# A nanobody against a Rikenellaceae sigma factor

The surface this nanobody covers is mostly helical, with exposed hydrophobic side chains bordered by short loops and charged residues. It belongs to a Sigma-70 family RNA polymerase sigma factor from Rikenellaceae. All structures here are computed, and each effect on binding is a judgment drawn from a model's assessment of the interface, not a measurement.

Target sequence: MQVSFLWERFKKGDAAAFETLYNNHIDELLRYGSRFTRDTTLIEDCIHDLFVRLYERRDSLNSPNSLKAYLLTSLRREILLNIKRQNVPQKDISQSEFILDIDIEQAIIRSELKQEQLEQVQQVIDSLSDRQREVIFLSFYNGLSNDEISQILGINNQSVRNLLSQGLKRMRSETQLPSLLLITTLSKFI

Starting nanobody: QVQLVETGGGLVQPGGSLKLSCAASGSSFRILAMGWYRQAPGKQRELVATMLEDFPDSSEDSVKGRFTISRDNAKNTVYLQMNSLKPEDTAVYYCNAVYAGPPAEEYWGQGTQVTVSS

Modelled complex:
Amino acid sequence: MQVSFLWERFKKGDAAAFETLYNNHIDELLRYGSRFTRDTTLIEDCIHDLFVRLYERRDSLNSPNSLKAYLLTSLRREILLNIKRQNVPQKDISQSEFILDIDIEQAIIRSELKQEQLEQVQQVIDSLSDRQREVIFLSFYNGLSNDEISQILGINNQSVRNLLSQGLKRMRSETQLPSLLLITTLSKFI
Amino acid sequence: QVQLVETGGGLVQPGGSLKLSCAASGSSFRILAMGWYRQAPGKQRELVATMLEDFPDSSEDSVKGRFTISRDNAKNTVYLQMNSLKPEDTAVYYCNAVYAGPPAEEYWGQGTQVTVSS
């Protein structure tokens, strides 16, 4: 009733419903966009364009199974297209890394891990592929299911599961930390 | 509001067994992980066992080969089967859950006392 009611009001052109949809998702969209680029203006412009298109197409849109996954899919596409347009095909430019950083100061205060352990986890994260880092973020920070992540990334569910498993396995083996501590740290501090 | 409720603690003789339960309620958010910690008097809290969700190859076995964690997904309940108990296992046992975010939130149960003594 609550999400579907808000969605139906939005489809009927209710400006307050549209504002509520925006406000409910803006922080999450900004956070996700910041993993692709530090250009906050580009992120904000992509989010703006996303919501303009959502409003313009509202009459023809079906209710998505996961509004969160739909918005993230749309933002990802928009950001990647804009990053691609900005990049000259130069061999020396590395622009499209997915940023996955632990907030070490907060983790030291709020977890049982020491600074050296957190730095070791960060070093392993830095050695993962961009795709592994993105899947980890979508799963642990955004809390998306493997099917939702499959939709966002355009890869099959088994590939999502393999990327998560390989990344976590590598973190466990290289840091020798238990899985619960790793998941807790990633989920709370990235 | 999320609640984690531990049951199954008590007094048991050395070599005995106990099965702890932790039931999670109060949220529809996905649970990323559940686990058991324990804290003996005068010691720091330590992780005992972890149950991971959505990782086909990442479930952890018991910390010492004597304890086994399992889950009933239909009831959002995790269990700790403790066998061959020793006096050193005497502690308050706490359930922990990490719920999906953003950002994820960690919740703790109230604890259940396990005492292993003649």

Numbering is sequential along each chain, not an antibody scheme. Each step is compared with the reference, the best design so far.

Initially, the binder's CDR1 meets target Phe140, Gly143 and Leu144, while its framework covers target Pro178 and Leu180. CDR2 rests against a hydrophobic patch including target Phe140, Leu164 and Leu168, and CDR3 reaches target Tyr141, Ser187 and Lys188.

## The CDR3 tip and the other loops

Step 1 puts valine in place of Phe55 in CDR2, with aspartate in place of Pro102 and serine in place of Glu106 in CDR3. Computed binding goes down. In the reference, Phe55 covers the hydrophobic patch, Pro102 lies against target Glu28 and Tyr141, and Glu106 pairs with target Lys188. Less bulk, like charges and a missing salt bridge could each hurt, but the variant cannot be placed reliably enough to tell.

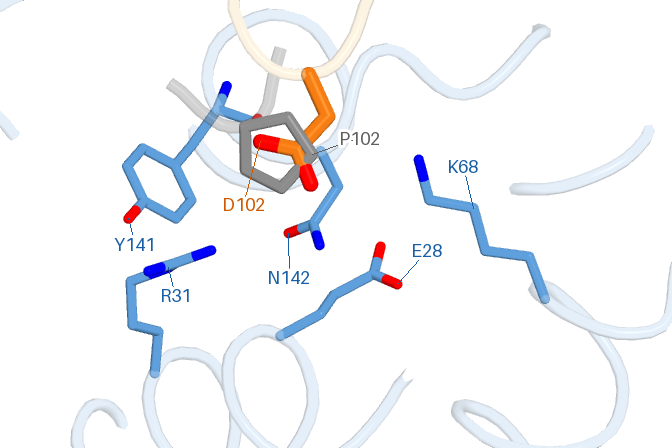
Aspartate (orange) in place of Pro102 (gray), with target residues including Glu28, Lys68 and Tyr141 in blue. Here and below, any dashes link polar atoms that lie close in one sampled model; some don't hold up in repeat predictions, and the text doesn't count them.

Step 2 tries serine in place of Gly35 in CDR1, proline in place of Asp57 in CDR2 and glutamine in place of Pro102. Predicted affinity decreases sharply. Gly35 only grazes target Leu180 and Asp57 has no stable partner, so the loss of Pro102's packing is a suspect. With no trustworthy pose for the variant, the cause stays open.

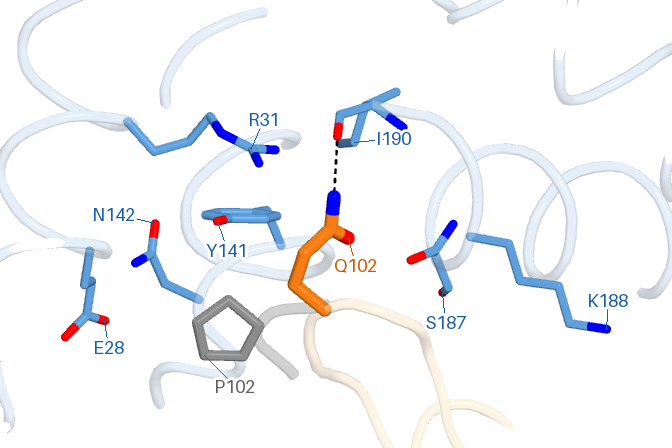
Glutamine in place of Pro102, near target Glu28, Tyr141 and Asn142.

## CDR2 and the helices facing it

Step 3 puts glutamate in place of Ser58, and the design is predicted to bind far better. Serine scarcely reaches target Arg172 and Ser179. Glutamate rests against both, forming a salt bridge with Arg172 and hydrogen bonds to the side chain and backbone of Ser179. Its length and charge apparently suit this polar rim. Binder Arg45 also gains a salt bridge with target Glu112. This design becomes the reference.

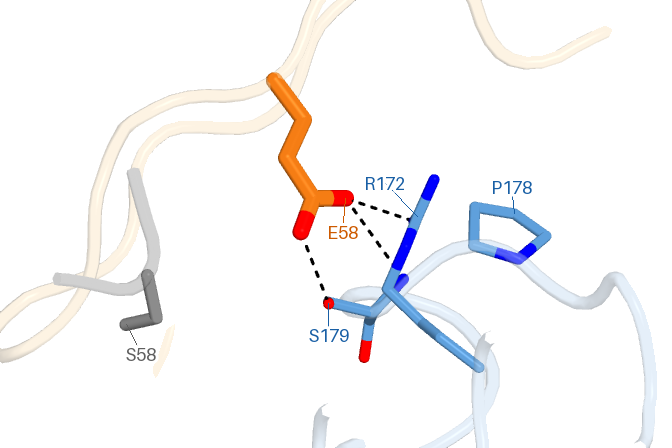
Glutamate in place of Ser58, with the old binder overlaid on the new pose, beside target Arg172, Pro178 and Ser179.

Step 4 tests leucine in place of Phe55. Computed binding is essentially unchanged, and the swap is not kept. Leucine retains target Ser165 but loses Leu164 and Leu168, suggesting that the ring's wider coverage is dispensable.

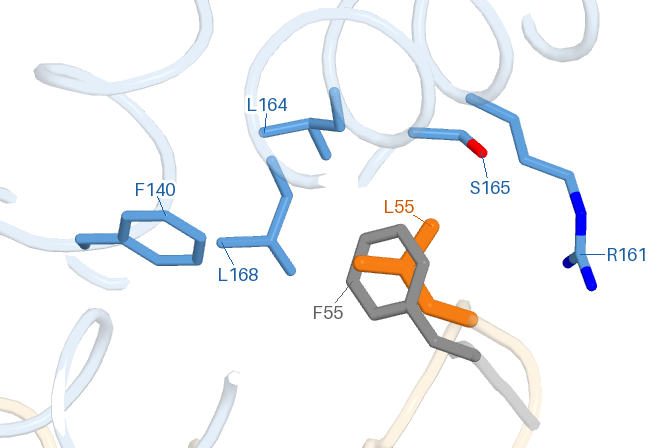
Leucine in place of Phe55, facing target Leu164, Ser165 and Leu168.

Step 5 combines serine in place of Glu58 with two CDR3 swaps, phenylalanine in place of Tyr99 and leucine in place of Pro102. The result is a much poorer predicted binder. Its pose is uncertain, but undoing step 3 plausibly accounts for much of the loss. Pro102's ring also goes, while Tyr99 has no steady contact to lose.

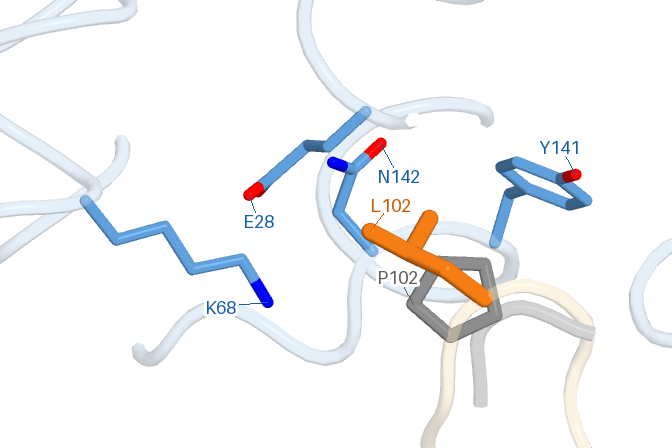
Leucine in place of Pro102, near target Glu28, Lys68 and Tyr141.

## Position 54 and the hydrophobic patch

Step 6 puts tyrosine in place of Asp54 in CDR2. Computed binding goes down steeply. Aspartate only brushes target Asn146 and Arg161, whereas tyrosine hydrogen-bonds to Asn146 and covers target Leu164 and Leu168. However, binder Phe55 leaves Leu164 for target Arg172 and Ser179, and framework residues Arg45 and Leu47 lose target Glu112 and Pro178, respectively. The rearrangement may cost more than the ring gains.

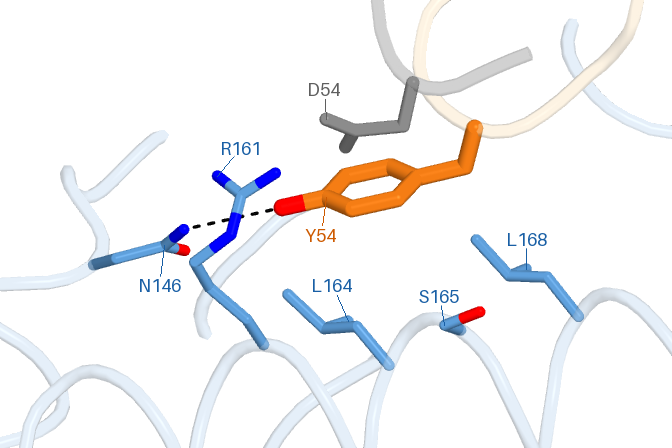
Tyrosine in place of Asp54, with the old binder overlaid on the new pose, near target Asn146, Leu164 and Leu168.

Step 7 brings leucine in place of Phe29 in CDR1, phenylalanine in place of Asp54 and tyrosine in place of Glu58. The design is predicted to bind far worse. In a shifted pose, Leu29 touches target Gly143 and Phe54 covers the hydrophobic patch, but Tyr58 finds no stable partner and framework contacts fall away. Losing glutamate's polar bonds probably contributes.

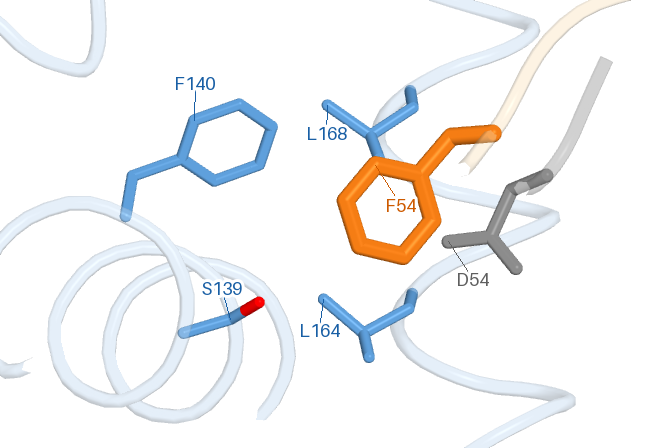
Phenylalanine in place of Asp54, with the old binder overlaid on the new pose, near target Phe140, Leu164 and Leu168.

Step 8 brings leucine in place of Phe29, tyrosine in place of Asp54 and glycine in place of Ala104 in CDR3. Predicted affinity increases, and all three swaps join Glu58 in the reference. The pose shifts, with Tyr54 hydrogen-bonding to target Ser139 and covering Phe140 as well as Leu164 and Leu168. A ring tipped with a hydroxyl suits such a greasy patch with a polar edge.

Yet tyrosine alone fares badly in step 6, with the same framework losses, so its companions matter. Their contacts do not explain why: Leu29 has no steady partner, and Gly104 only skims target Ser187, where alanine rests more fully. One or both may let the loops settle differently.

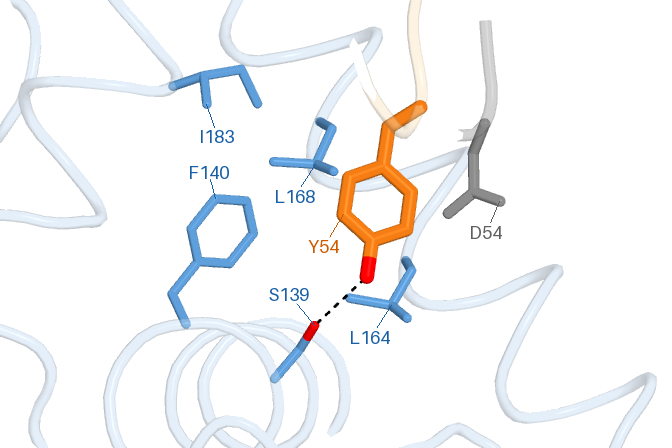
Tyrosine in place of Asp54, with the old binder overlaid on the new pose, near target Ser139, Phe140, Leu164 and Leu168.

Step 9 tests leucine in place of Phe55 in this new setting. Predicted affinity holds about level, and Phe55 stays. The ring now touches target Leu168, Arg172, Ser179, Leu182 and Ile183, while leucine reaches just Leu168 and Lys169. Adjustments nearby may compensate, including a restored salt bridge between binder Glu58 and target Arg172.

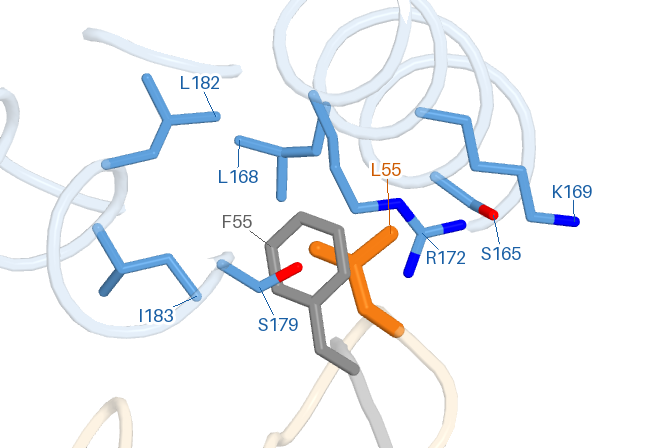
Leucine in place of Phe55, near target Leu168, Lys169, Arg172 and Ile183.

## Around the target's Gly143 loop and back to CDR2

Step 10 puts histidine in place of Arg30 in CDR1, with arginine in place of Ala100 and aspartate in place of Glu105 in CDR3. This is a far poorer predicted binder. Histidine loses Arg30's hydrogen bonds to target Ser139 and Leu144, and aspartate loses Glu105's salt bridges with target Arg110 and Lys188. Both replacements may simply be too short. Arg100 engages target Ser139 and Gly143, which alanine hardly touches, but that does not rescue the combination.

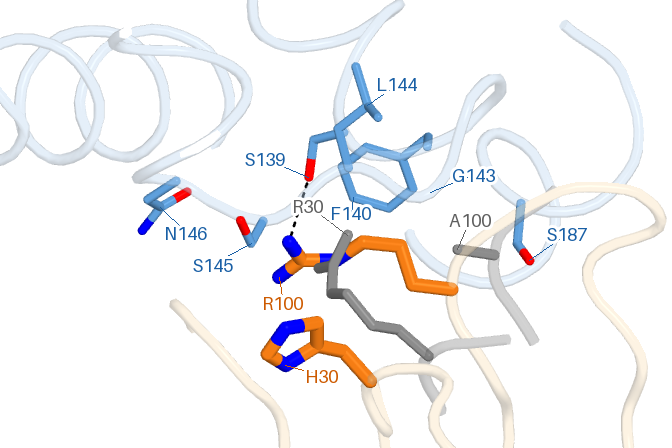
Arginine in place of Ala100 and histidine in place of Arg30, near target Ser139, Gly143 and Leu144.

Step 11 tries proline in place of Asp57 alone. Computed binding stays about the same, and the reference stands. Neither residue holds a target contact, which fits a tolerant position, although binder Glu58 loses its bond to the backbone of target Ser179.

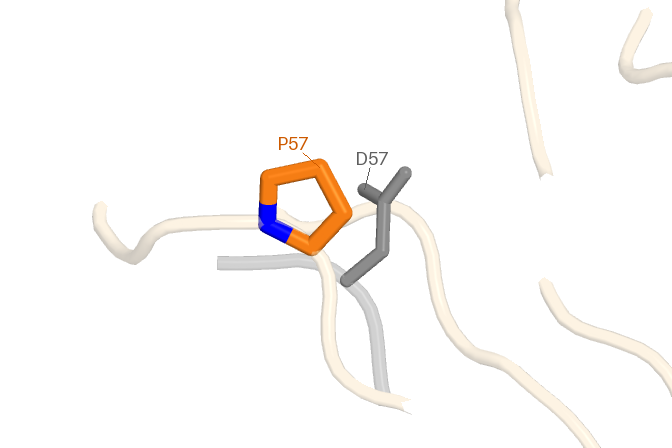
Proline in place of Asp57, with no target residue close enough to draw.

Step 12 changes CDR3, with tyrosine in place of Val98, asparagine in place of Ala100 and glutamine in place of Gly101. Predicted affinity decreases greatly. Tyr98 keeps target Thr184 and adds Leu180, and Asn100 bonds to the backbone of target Gly143. But Gly101's backbone hydrogen bond with target Phe140 disappears, binder Tyr99 loses its backbone bond to target Ser187, and Pro102 leaves target Glu28 and Tyr141. The larger side chains seem to unseat the loop.

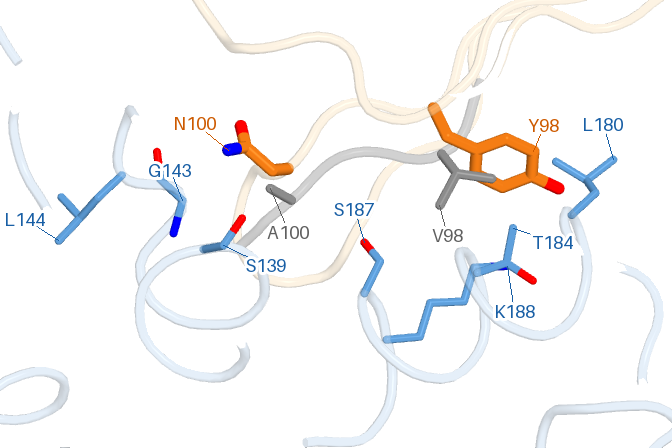
Asparagine in place of Ala100 and tyrosine in place of Val98, near target Gly143, Leu180 and Thr184.

Step 13 puts glutamate in place of Gly101 alone, and the design is predicted to bind much worse. A salt bridge with target Lys68 replaces the backbone bond to target Phe140. Binder Tyr54, Tyr99 and Pro102 also lose target Phe140, Ser187 and Glu28, respectively. Glycine, with no side chain, probably allows a close approach or backbone shape worth more than the new charge pair.

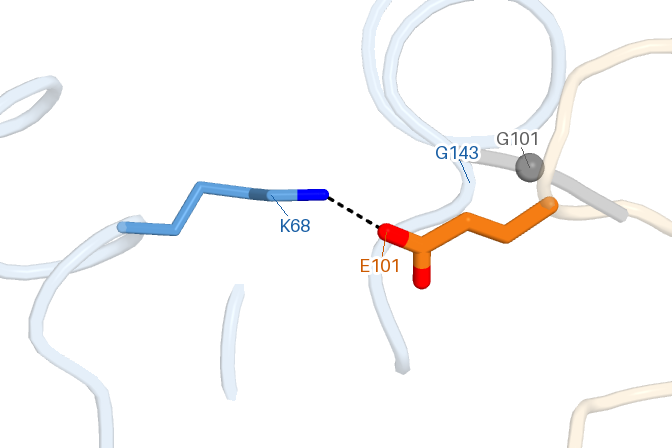
Glutamate in place of Gly101, with the old binder overlaid on the new pose, near target Lys68 and Gly143.

Step 14 combines lysine in place of Arg30, methionine in place of Leu52 in CDR2 and tyrosine in place of Gly101. Computed binding goes down a long way. Lysine still bonds to target Ser139 and Leu144, and methionine keeps target Ser179 and Leu180 while adding Ile183. Tyr101, however, loses the bond to target Phe140, and Pro102 again leaves its partners. The resemblance to step 13 points toward position 101, without isolating it.

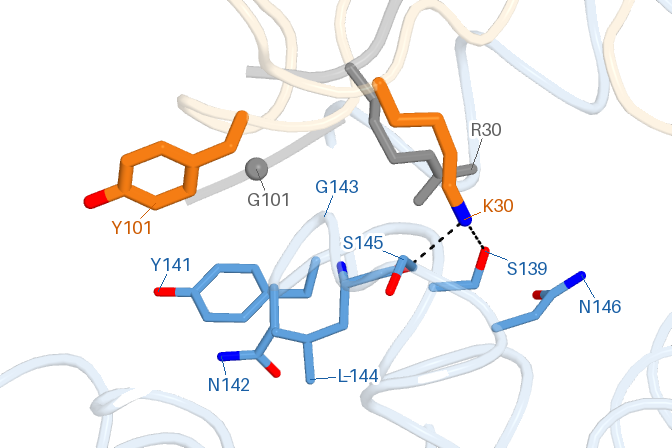
Lysine in place of Arg30 and tyrosine in place of Gly101, near target Ser139, Tyr141, Asn142 and Leu144.

Step 15 tests alanine in place of Leu52. Predicted affinity is little changed, and leucine stays. Alanine gives up close packing against target Ser179 and Leu180, but binder Ala33 and Leu47 pick up target Ile183 and Pro178, perhaps offsetting the loss.

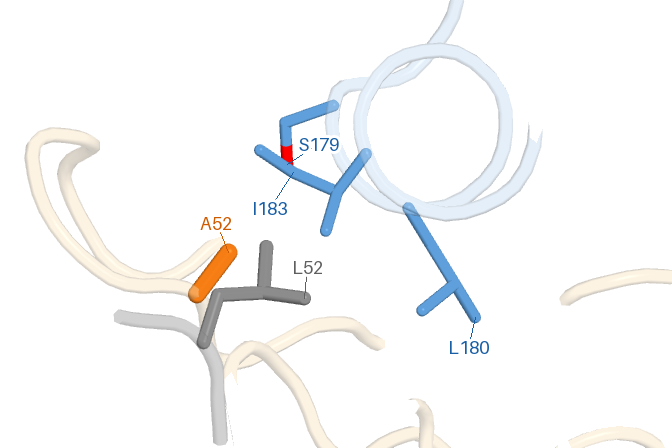
Alanine in place of Leu52, beside target Ser179, Leu180 and Ile183.

## The whole interface

The best design overall comes from step 8, with leucine in place of Phe29, tyrosine in place of Asp54, glutamate in place of Ser58 and glycine in place of Ala104. It is predicted to bind far better than the start, and its interface is modelled with confidence.

Final nanobody: QVQLVETGGGLVQPGGSLKLSCAASGSSLRILAMGWYRQAPGKQRELVATMLEYFPDESEDSVKGRFTISRDNAKNTVYLQMNSLKPEDTAVYYCNAVYAGPPGEEYWGQGTQVTVSS

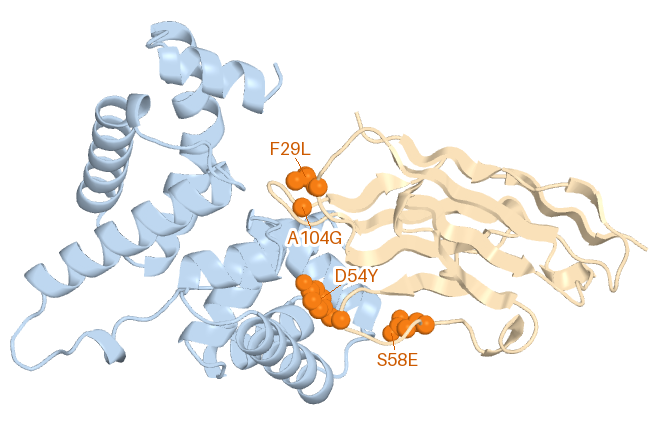
The final complex, with the target pale blue, the binder pale orange and the side chains that differ from the start as orange spheres.

In CDR2, the predictions favor glutamate at 58, long enough to reach target Ser179 and, in some poses, Arg172. They favor tyrosine at 54 over the hydrophobic patch only in company, here with Leu29 and Gly104. Binder Leu32, Tyr37 and Leu47 supply further hydrophobic cover, while 52 and 55 tolerate smaller nonpolar side chains and 57 tolerates proline.

In CDR3, they favor glycine at 101, with its backbone against target Phe140. Combined swaps suggest, less firmly, keeping proline at 102, a long hydrogen-bond donor at 30, and glutamates at 105 and 106 facing target Lys188. The changes to avoid are removing Glu58, adding a side chain at 101, and gaining a local contact at the expense of how the surrounding loops sit.